# Mutating a minibinder against a Cyanobium anti-sigma factor antagonist

The target was an anti-sigma factor antagonist from an unclassified Cyanobium, or possibly one domain of it.

Target sequence: MEDLYVLRPSGFIDAEKGLELRHTIGDLVAARPQDILIDCAGVDFMDSSGFGCLVATLKRVREQGRQLYLCSLSSQLRMVLELTGTDRVFTVFPGYEECLAHLRSARPLTPPPPAR

Starting binder sequence: MKEDFFELLSMVSEDEIVEFFQAHGKMLKKEFKEQEKLYKKDKGKNPKIVKKYYKMLKKQAKGFQEFRDYLLKRQ

The two are predicted to dock like this:
């Protein structure tokens, strides 16, 4: 049974908050197999240290055989990803519902969840 | 498609990744907030404000480009 765990960080993601995310997600994927979505709607900016923690987190989640998704990136962070070409490294959606729609289409034999 | 970058990542530890980006991460939160506020208020009309805002974004992106180059050299 596959699950999606959603995290919603906020503010400025620096080394400290990045480390917290890394540890939290590491514990989540170690405890049971699940995909992770980081919903960045409340994130104003992520500095280089925070980004390094995000890359380390991607490595950890992929080593557990799971996927890491991002959504709701600010226009500034989207531009940074485009400038570096890393939008092909991370799987990014406009928002939460677009991520769910993608997961639903990737597993077409699973009935869709009821509307909320 | 992501497999090429993930194969490169398998050659380094999580701690090495974090340490690399810590060495390259020096963007001040105050500077970002000030430049973003000016850029939004100006609405792209002043070339100096636009240029400085994009220079700030490129500075943020530089660390990832250097990290990818670093990984490629380790092969």

All structures and binding changes described here were predicted by computer rather than measured.

Mutant 1. Swapping in Q65L was predicted to leave the design an equally good binder of the target. In the binder's third helix, Q65 only grazed target L83 and T84, whereas leucine rested against T84. That small nonpolar contact apparently added little, and the starting design remained the running best.

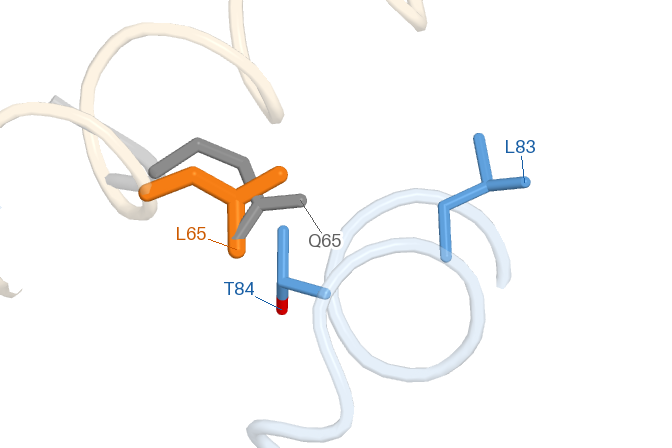
Q65L beside target L83 and T84, with the old side chain in gray, the new one in orange and target residues in blue. The close-ups each come from a single predicted structure, whose polar contacts are dashed; the discussion ignores those that don't recur across predictions.

Mutant 2. The modelled interface after F6M was plausibly as stable as before. In the binder's first helix, F6 lay against target R62, and the more flexible methionine kept that contact while also reaching target L58. Either hydrophobic side chain seemed to serve, and the mutation was not kept.

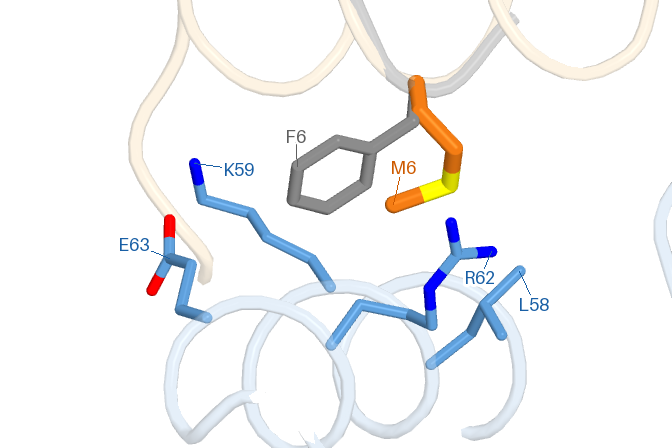
F6M with target L58, K59, R62 and E63.

Mutant 3. F64V likely favored complex formation, according to the model. In the third helix, F64 touched target F51, T84 and T86, and valine retained F51 and T84. Elsewhere, binder K40 gained a salt bridge to target D44, and binder Q60 a hydrogen bond to the backbone of target D47. A smaller hydrophobic group may have let the helices settle more comfortably. This mutant became the running best.

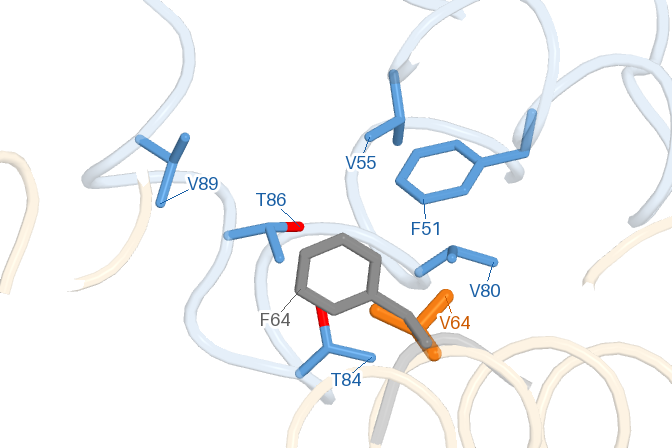
F64V among target F51, V55, V80, T84, T86 and V89.

Mutant 4. The E14R variant was predicted to bind the target far worse. In the binder's second helix, E14 formed salt bridges with target R22 and R60. Arginine paired with target E63 instead, but brought its positive charge close to both target arginines. Turning that attraction into repulsion probably outweighed the new pairing, and E14 stayed.

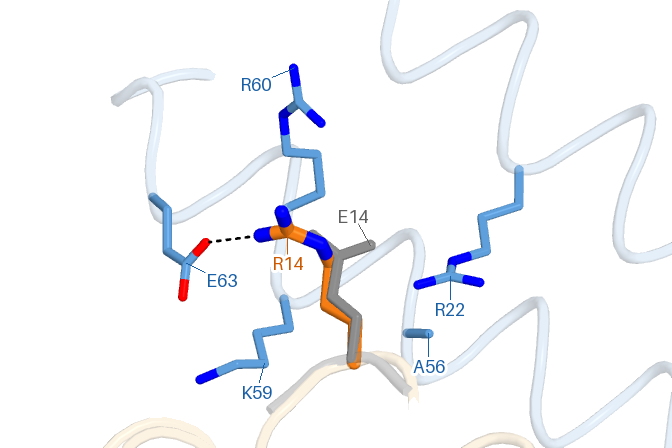
E14R with target R22, A56, K59, R60 and E63.

Mutant 5. The sequence containing F5T and F21L bound the target much more loosely in the prediction. In the first helix, binder F5 covered target V55 and V89, but threonine reached only V89. In the second, binder F21 met target F51 and G52, but leucine reached only G52. Both mutations removed hydrophobic contact, so the loss could not be assigned to either alone, and neither was kept.

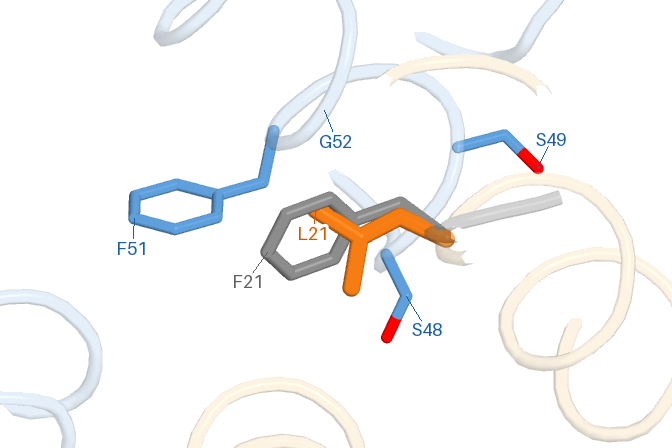
F21L near target S48, S49, F51 and G52.

Mutant 6. Swapping in E36F left the predicted binding about the same. In the second helix, E36 touched target F45 and sat near the like charge of target D44. Phenylalanine contacted both without that repulsion, but binder Q60 lost its hydrogen bond to the target D47 backbone, and binder F6 lost some packing. The effects may have cancelled, and the running best was unchanged.

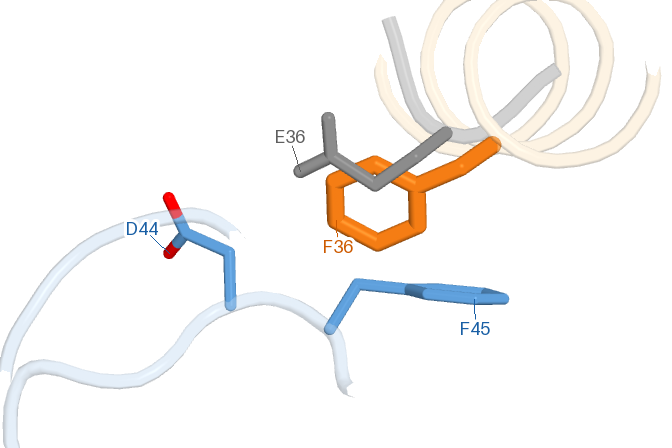
E36F beside target D44 and F45.

Mutant 7. The computed interface after K33R and L57I was plausibly more stable. In the second helix, arginine kept the contact of binder K33 with target F12 and added a salt bridge to target D14. In the third, isoleucine touched target Q76 and M79, just as binder L57 had. The salt bridge offered the more visible explanation, although neither mutation was tested alone. Both entered the running best.

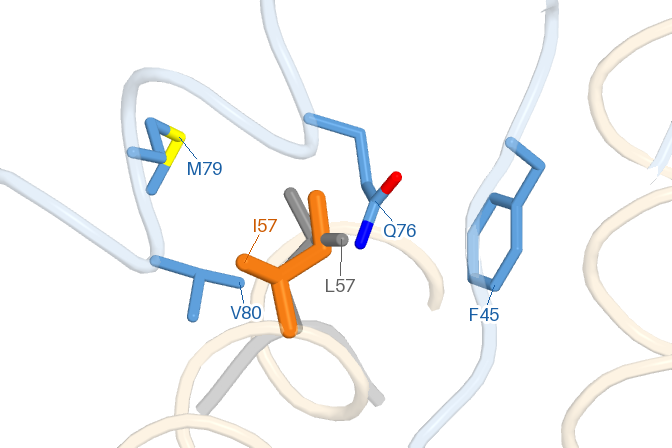
L57I with target F45, Q76, M79 and V80.

Mutant 8. F5H likely disfavored complex formation in the model. Binder F5 rested on target V89, while histidine made no lasting contact with the target. The neighboring binder F6 picked up target V55, T86 and V89 but let go of R62. The more polar ring seemed a poor match for this hydrophobic patch, and F5 was retained.

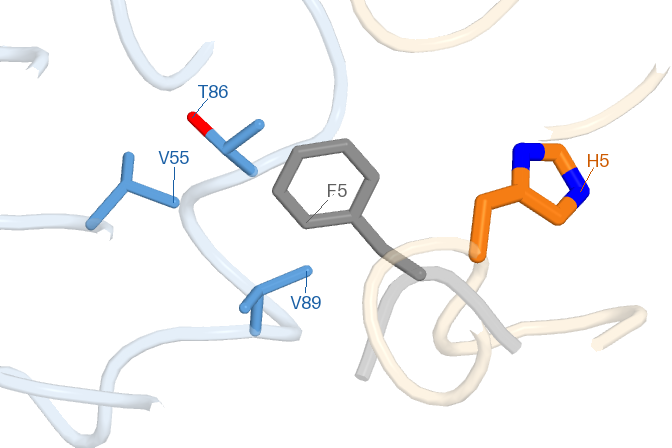
F5H near target V55, T86 and V89.

Mutant 9. The R33L variant was expected to bind the target worse. Leucine lost both the packing against target F12 and the salt bridge to target D14, and the link between binder K40 and target D44 also disappeared. This suggested that the position benefited from a long, positively charged side chain, and R33 stayed.

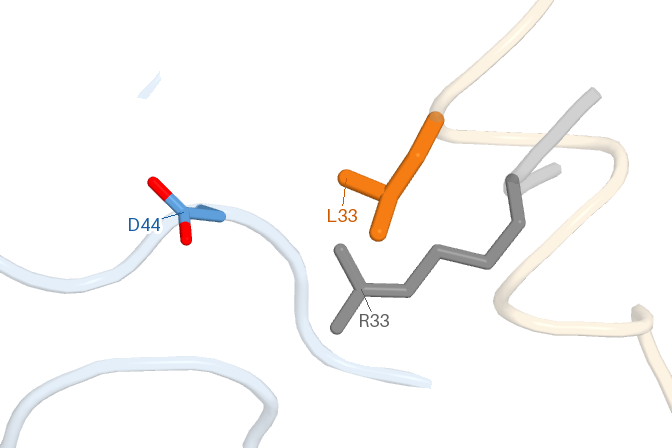
R33L with target D44, the old binder laid onto the new pose.

Mutant 10. The sequence containing F21L, now on its own, was predicted to bind the target more loosely. Leucine again stayed against target G52 but lost target F51. Glycine leaves room on a helix surface for a broad side chain, and the ring of binder F21 probably filled that space while reaching its aromatic neighbor. The mutation was discarded.

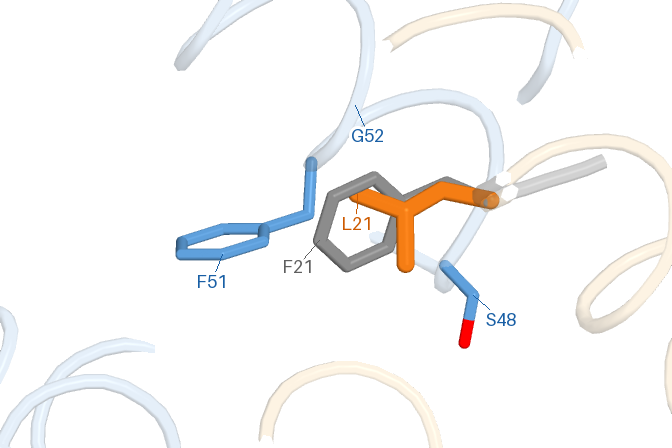
F21L against target S48, F51 and G52.

Mutant 11. Swapping in K2F and Q60R left the design a much weaker predicted binder. Near the binder's N-terminus, K2 had touched target R88, whereas phenylalanine found no stable partner. In the third helix, binder Q60 had hydrogen-bonded to target Q76 and to the backbone of target M46 and D47, while packing against V80. Arginine merely brushed target E82, L83 and R88, and the whole binder shifted. Losing the glutamine's hydrogen bonds was a plausible cause, but the mutations were not separated, and both were dropped.

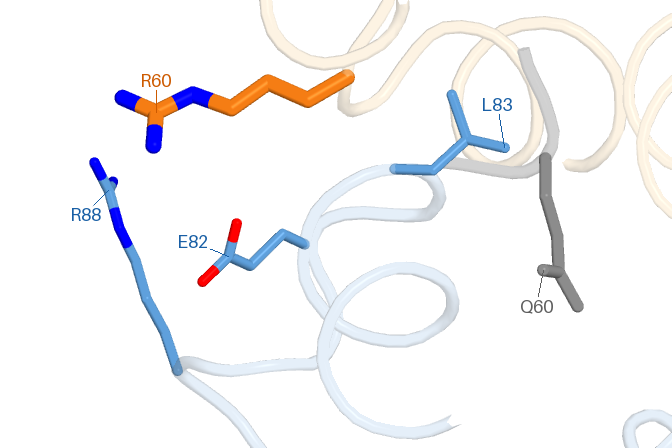
Q60R with target E82, L83 and R88, the old binder laid onto the new pose.

Mutant 12. The modelled interface after K58L was plausibly less stable. At this third-helix position, lysine and leucine alike made only glancing contact with target L83, so the local contacts did not explain the result. Farther away, binder R33 lost its salt bridge to target D14, perhaps an indirect effect. K58 was retained.

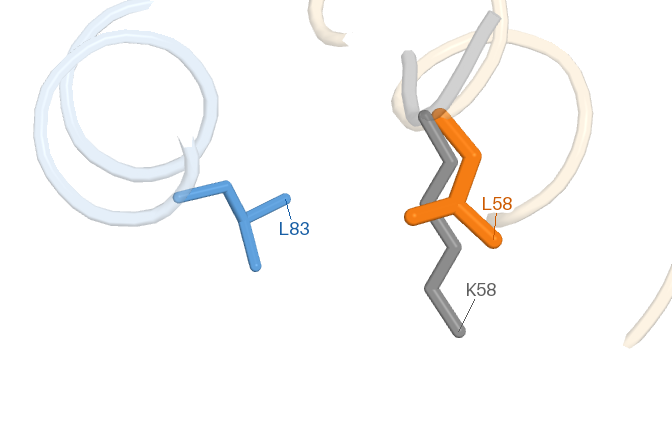
K58L beside target L83.

Mutant 13. Together, F6M and V64N likely disfavored complex formation by a wide margin in the model. Methionine again touched target L58 and R62, and asparagine kept the valine's contacts with target F51 and T84. Since F6M had been neutral in the starting design, suspicion fell on V64N, whose polar amide may have been costly to bury beside target F51. Neither mutation was carried forward.

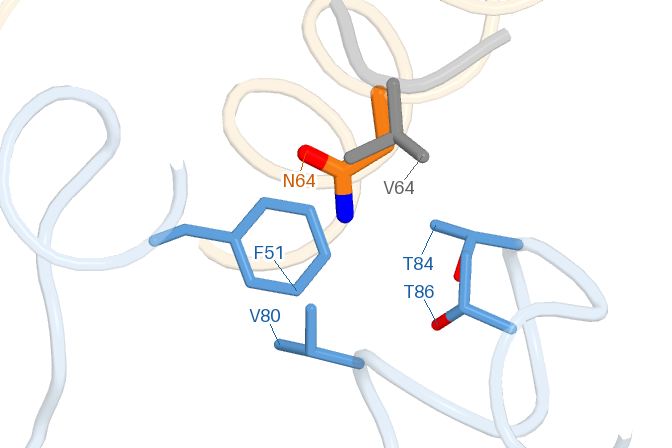
V64N among target F51, V80, T84 and T86.

Mutant 14. The D15E variant was predicted to bind the target about as well. In the second helix, both aspartate and the longer glutamate formed a salt bridge with target R22. The flexible arginine apparently accommodated either length, and the running best kept D15.

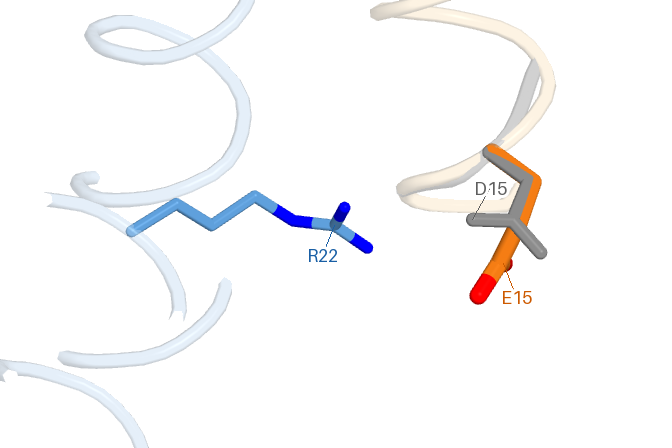
D15E beside target R22.

Mutant 15. The sequence containing L9Y and E14K was predicted to bind far more loosely, and it could not be placed reliably on the target. In the first helix, binder L9 had packed against target V55, with a backbone hydrogen bond to target K59. Binder E14 had paired with target R22 and R60. Lysine repeated the charge reversal of E14R and may have been enough to explain the loss, leaving the effect of tyrosine unknown. Both mutations were dropped.

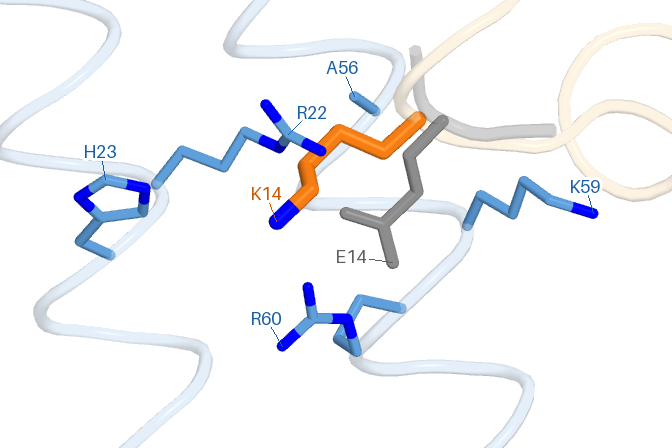
E14K near target R22, H23, A56, K59 and R60, the variant laid onto the earlier design's pose.

Mutant 16. Swapping in F21L and Y54W left the design a far weaker binder in the prediction. Leucine once more lost target F51, while tryptophan in the third helix touched target M79, as binder Y54 had. The drop exceeded that of F21L alone, suggesting an added cost from the bulkier ring, possibly because binder E36 and Y53 lost hold of target F45. Neither mutation was kept.

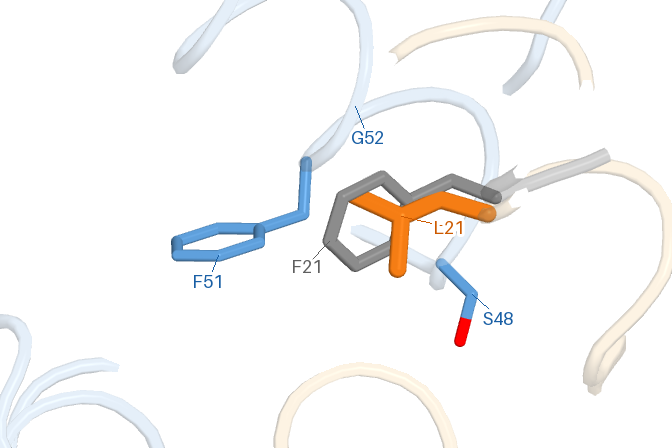
F21L with target S48, F51 and G52.

Mutant 17. The computed interface after F21R was plausibly much less stable. No reliable bound arrangement emerged, so the new contacts could not be read. Arginine would have put a charge where the ring of binder F21 covered target F51 and G52, a surface probably unable to compensate for burying it. F21 stayed.

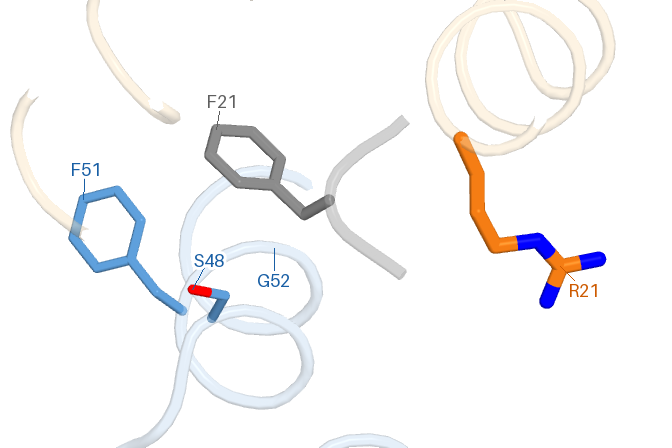
F21R near target S48, F51 and G52, the variant laid onto the earlier design's pose.

Mutant 18. The pair Y53F and R68I likely favored complex formation, by the model's estimate. Both sat in the third helix. Binder Y53 touched target F45, and without its hydroxyl the ring also met target Q76. Binder R68 had no consistent target contact, whereas isoleucine lightly touched target T84 and T86. Both made the surface less polar, which may have improved packing, but their contributions were not separated. This mutant became the running best.

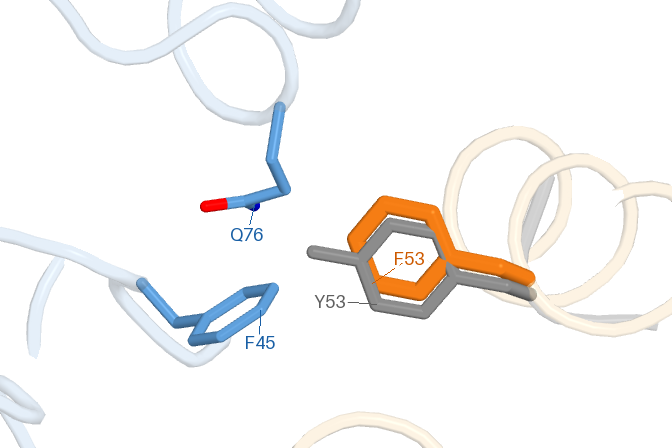
Y53F beside target F45 and Q76.

Mutant 19. The F32Q variant was predicted to bind the target better. In the second helix, binder F32 lay against target F45 and D47. Glutamine preserved those contacts and added hydrogen bonds to the side chain and backbone of target S48. Its amide seemed to suit this polar edge, offering bonds that a phenyl ring could not, and the mutation was kept.

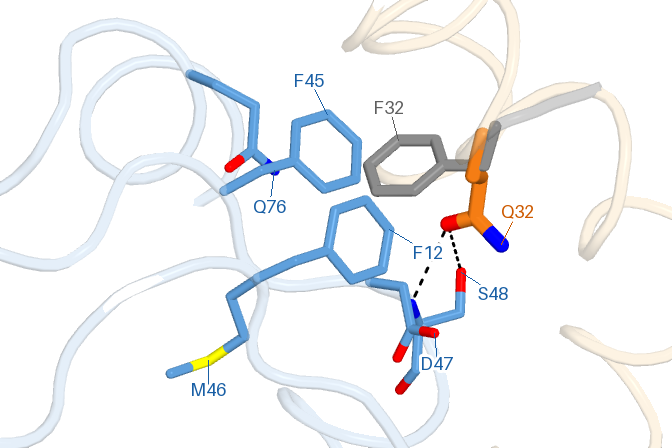
F32Q among target F12, F45, M46, D47, S48 and Q76.

Mutant 19 was the best design overall, carrying F32Q, K33R, Y53F, L57I, F64V and R68I. It was predicted to bind far better than the starting design, with a confidently modelled interface.

Final binder sequence: MKEDFFELLSMVSEDEIVEFFQAHGKMLKKEQREQEKLYKKDKGKNPKIVKKFYKMIKKQAKGVQEFIDYLLKRQ

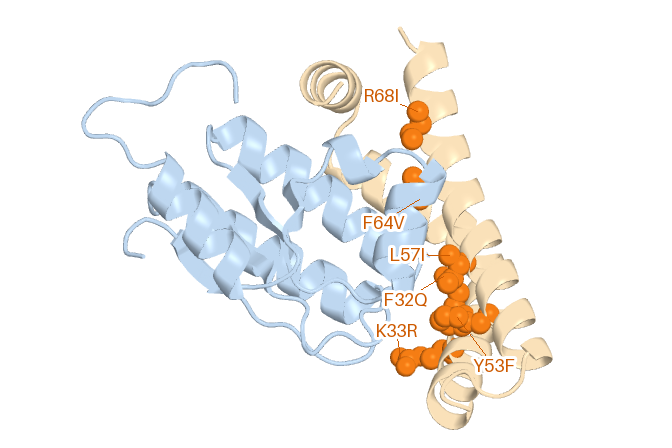
The whole final complex, with the target in pale blue, the binder in pale orange and the side chains that differ from the start as orange spheres.

For this target, the predictions favored hydrophobic side chains matched to the space available: phenylalanine at binder position 21 over target F51 and G52, phenylalanine at 5 against target V89, and the smaller valine at 64 beside target F51 and T84. Binder F53, I57 and I68 appeared in improved designs, though only as parts of paired mutations.

Around that packing, the predictions favored complementary charges and hydrogen bonds. Binder E14 paired with target R22 and R60, either acid served at binder position 15, and binder R33 reached target F12 and D14. Glutamine suited position 32 beside target S48, and probably position 60 beside target Q76 and the M46 backbone. The predictions argued against a positive charge at 14, leucine or arginine at 21, histidine at 5, leucine at 33 or 58, and probably a polar side chain at 64. The mutations tried at binder positions 6, 36 and 65 made little predicted difference on their own.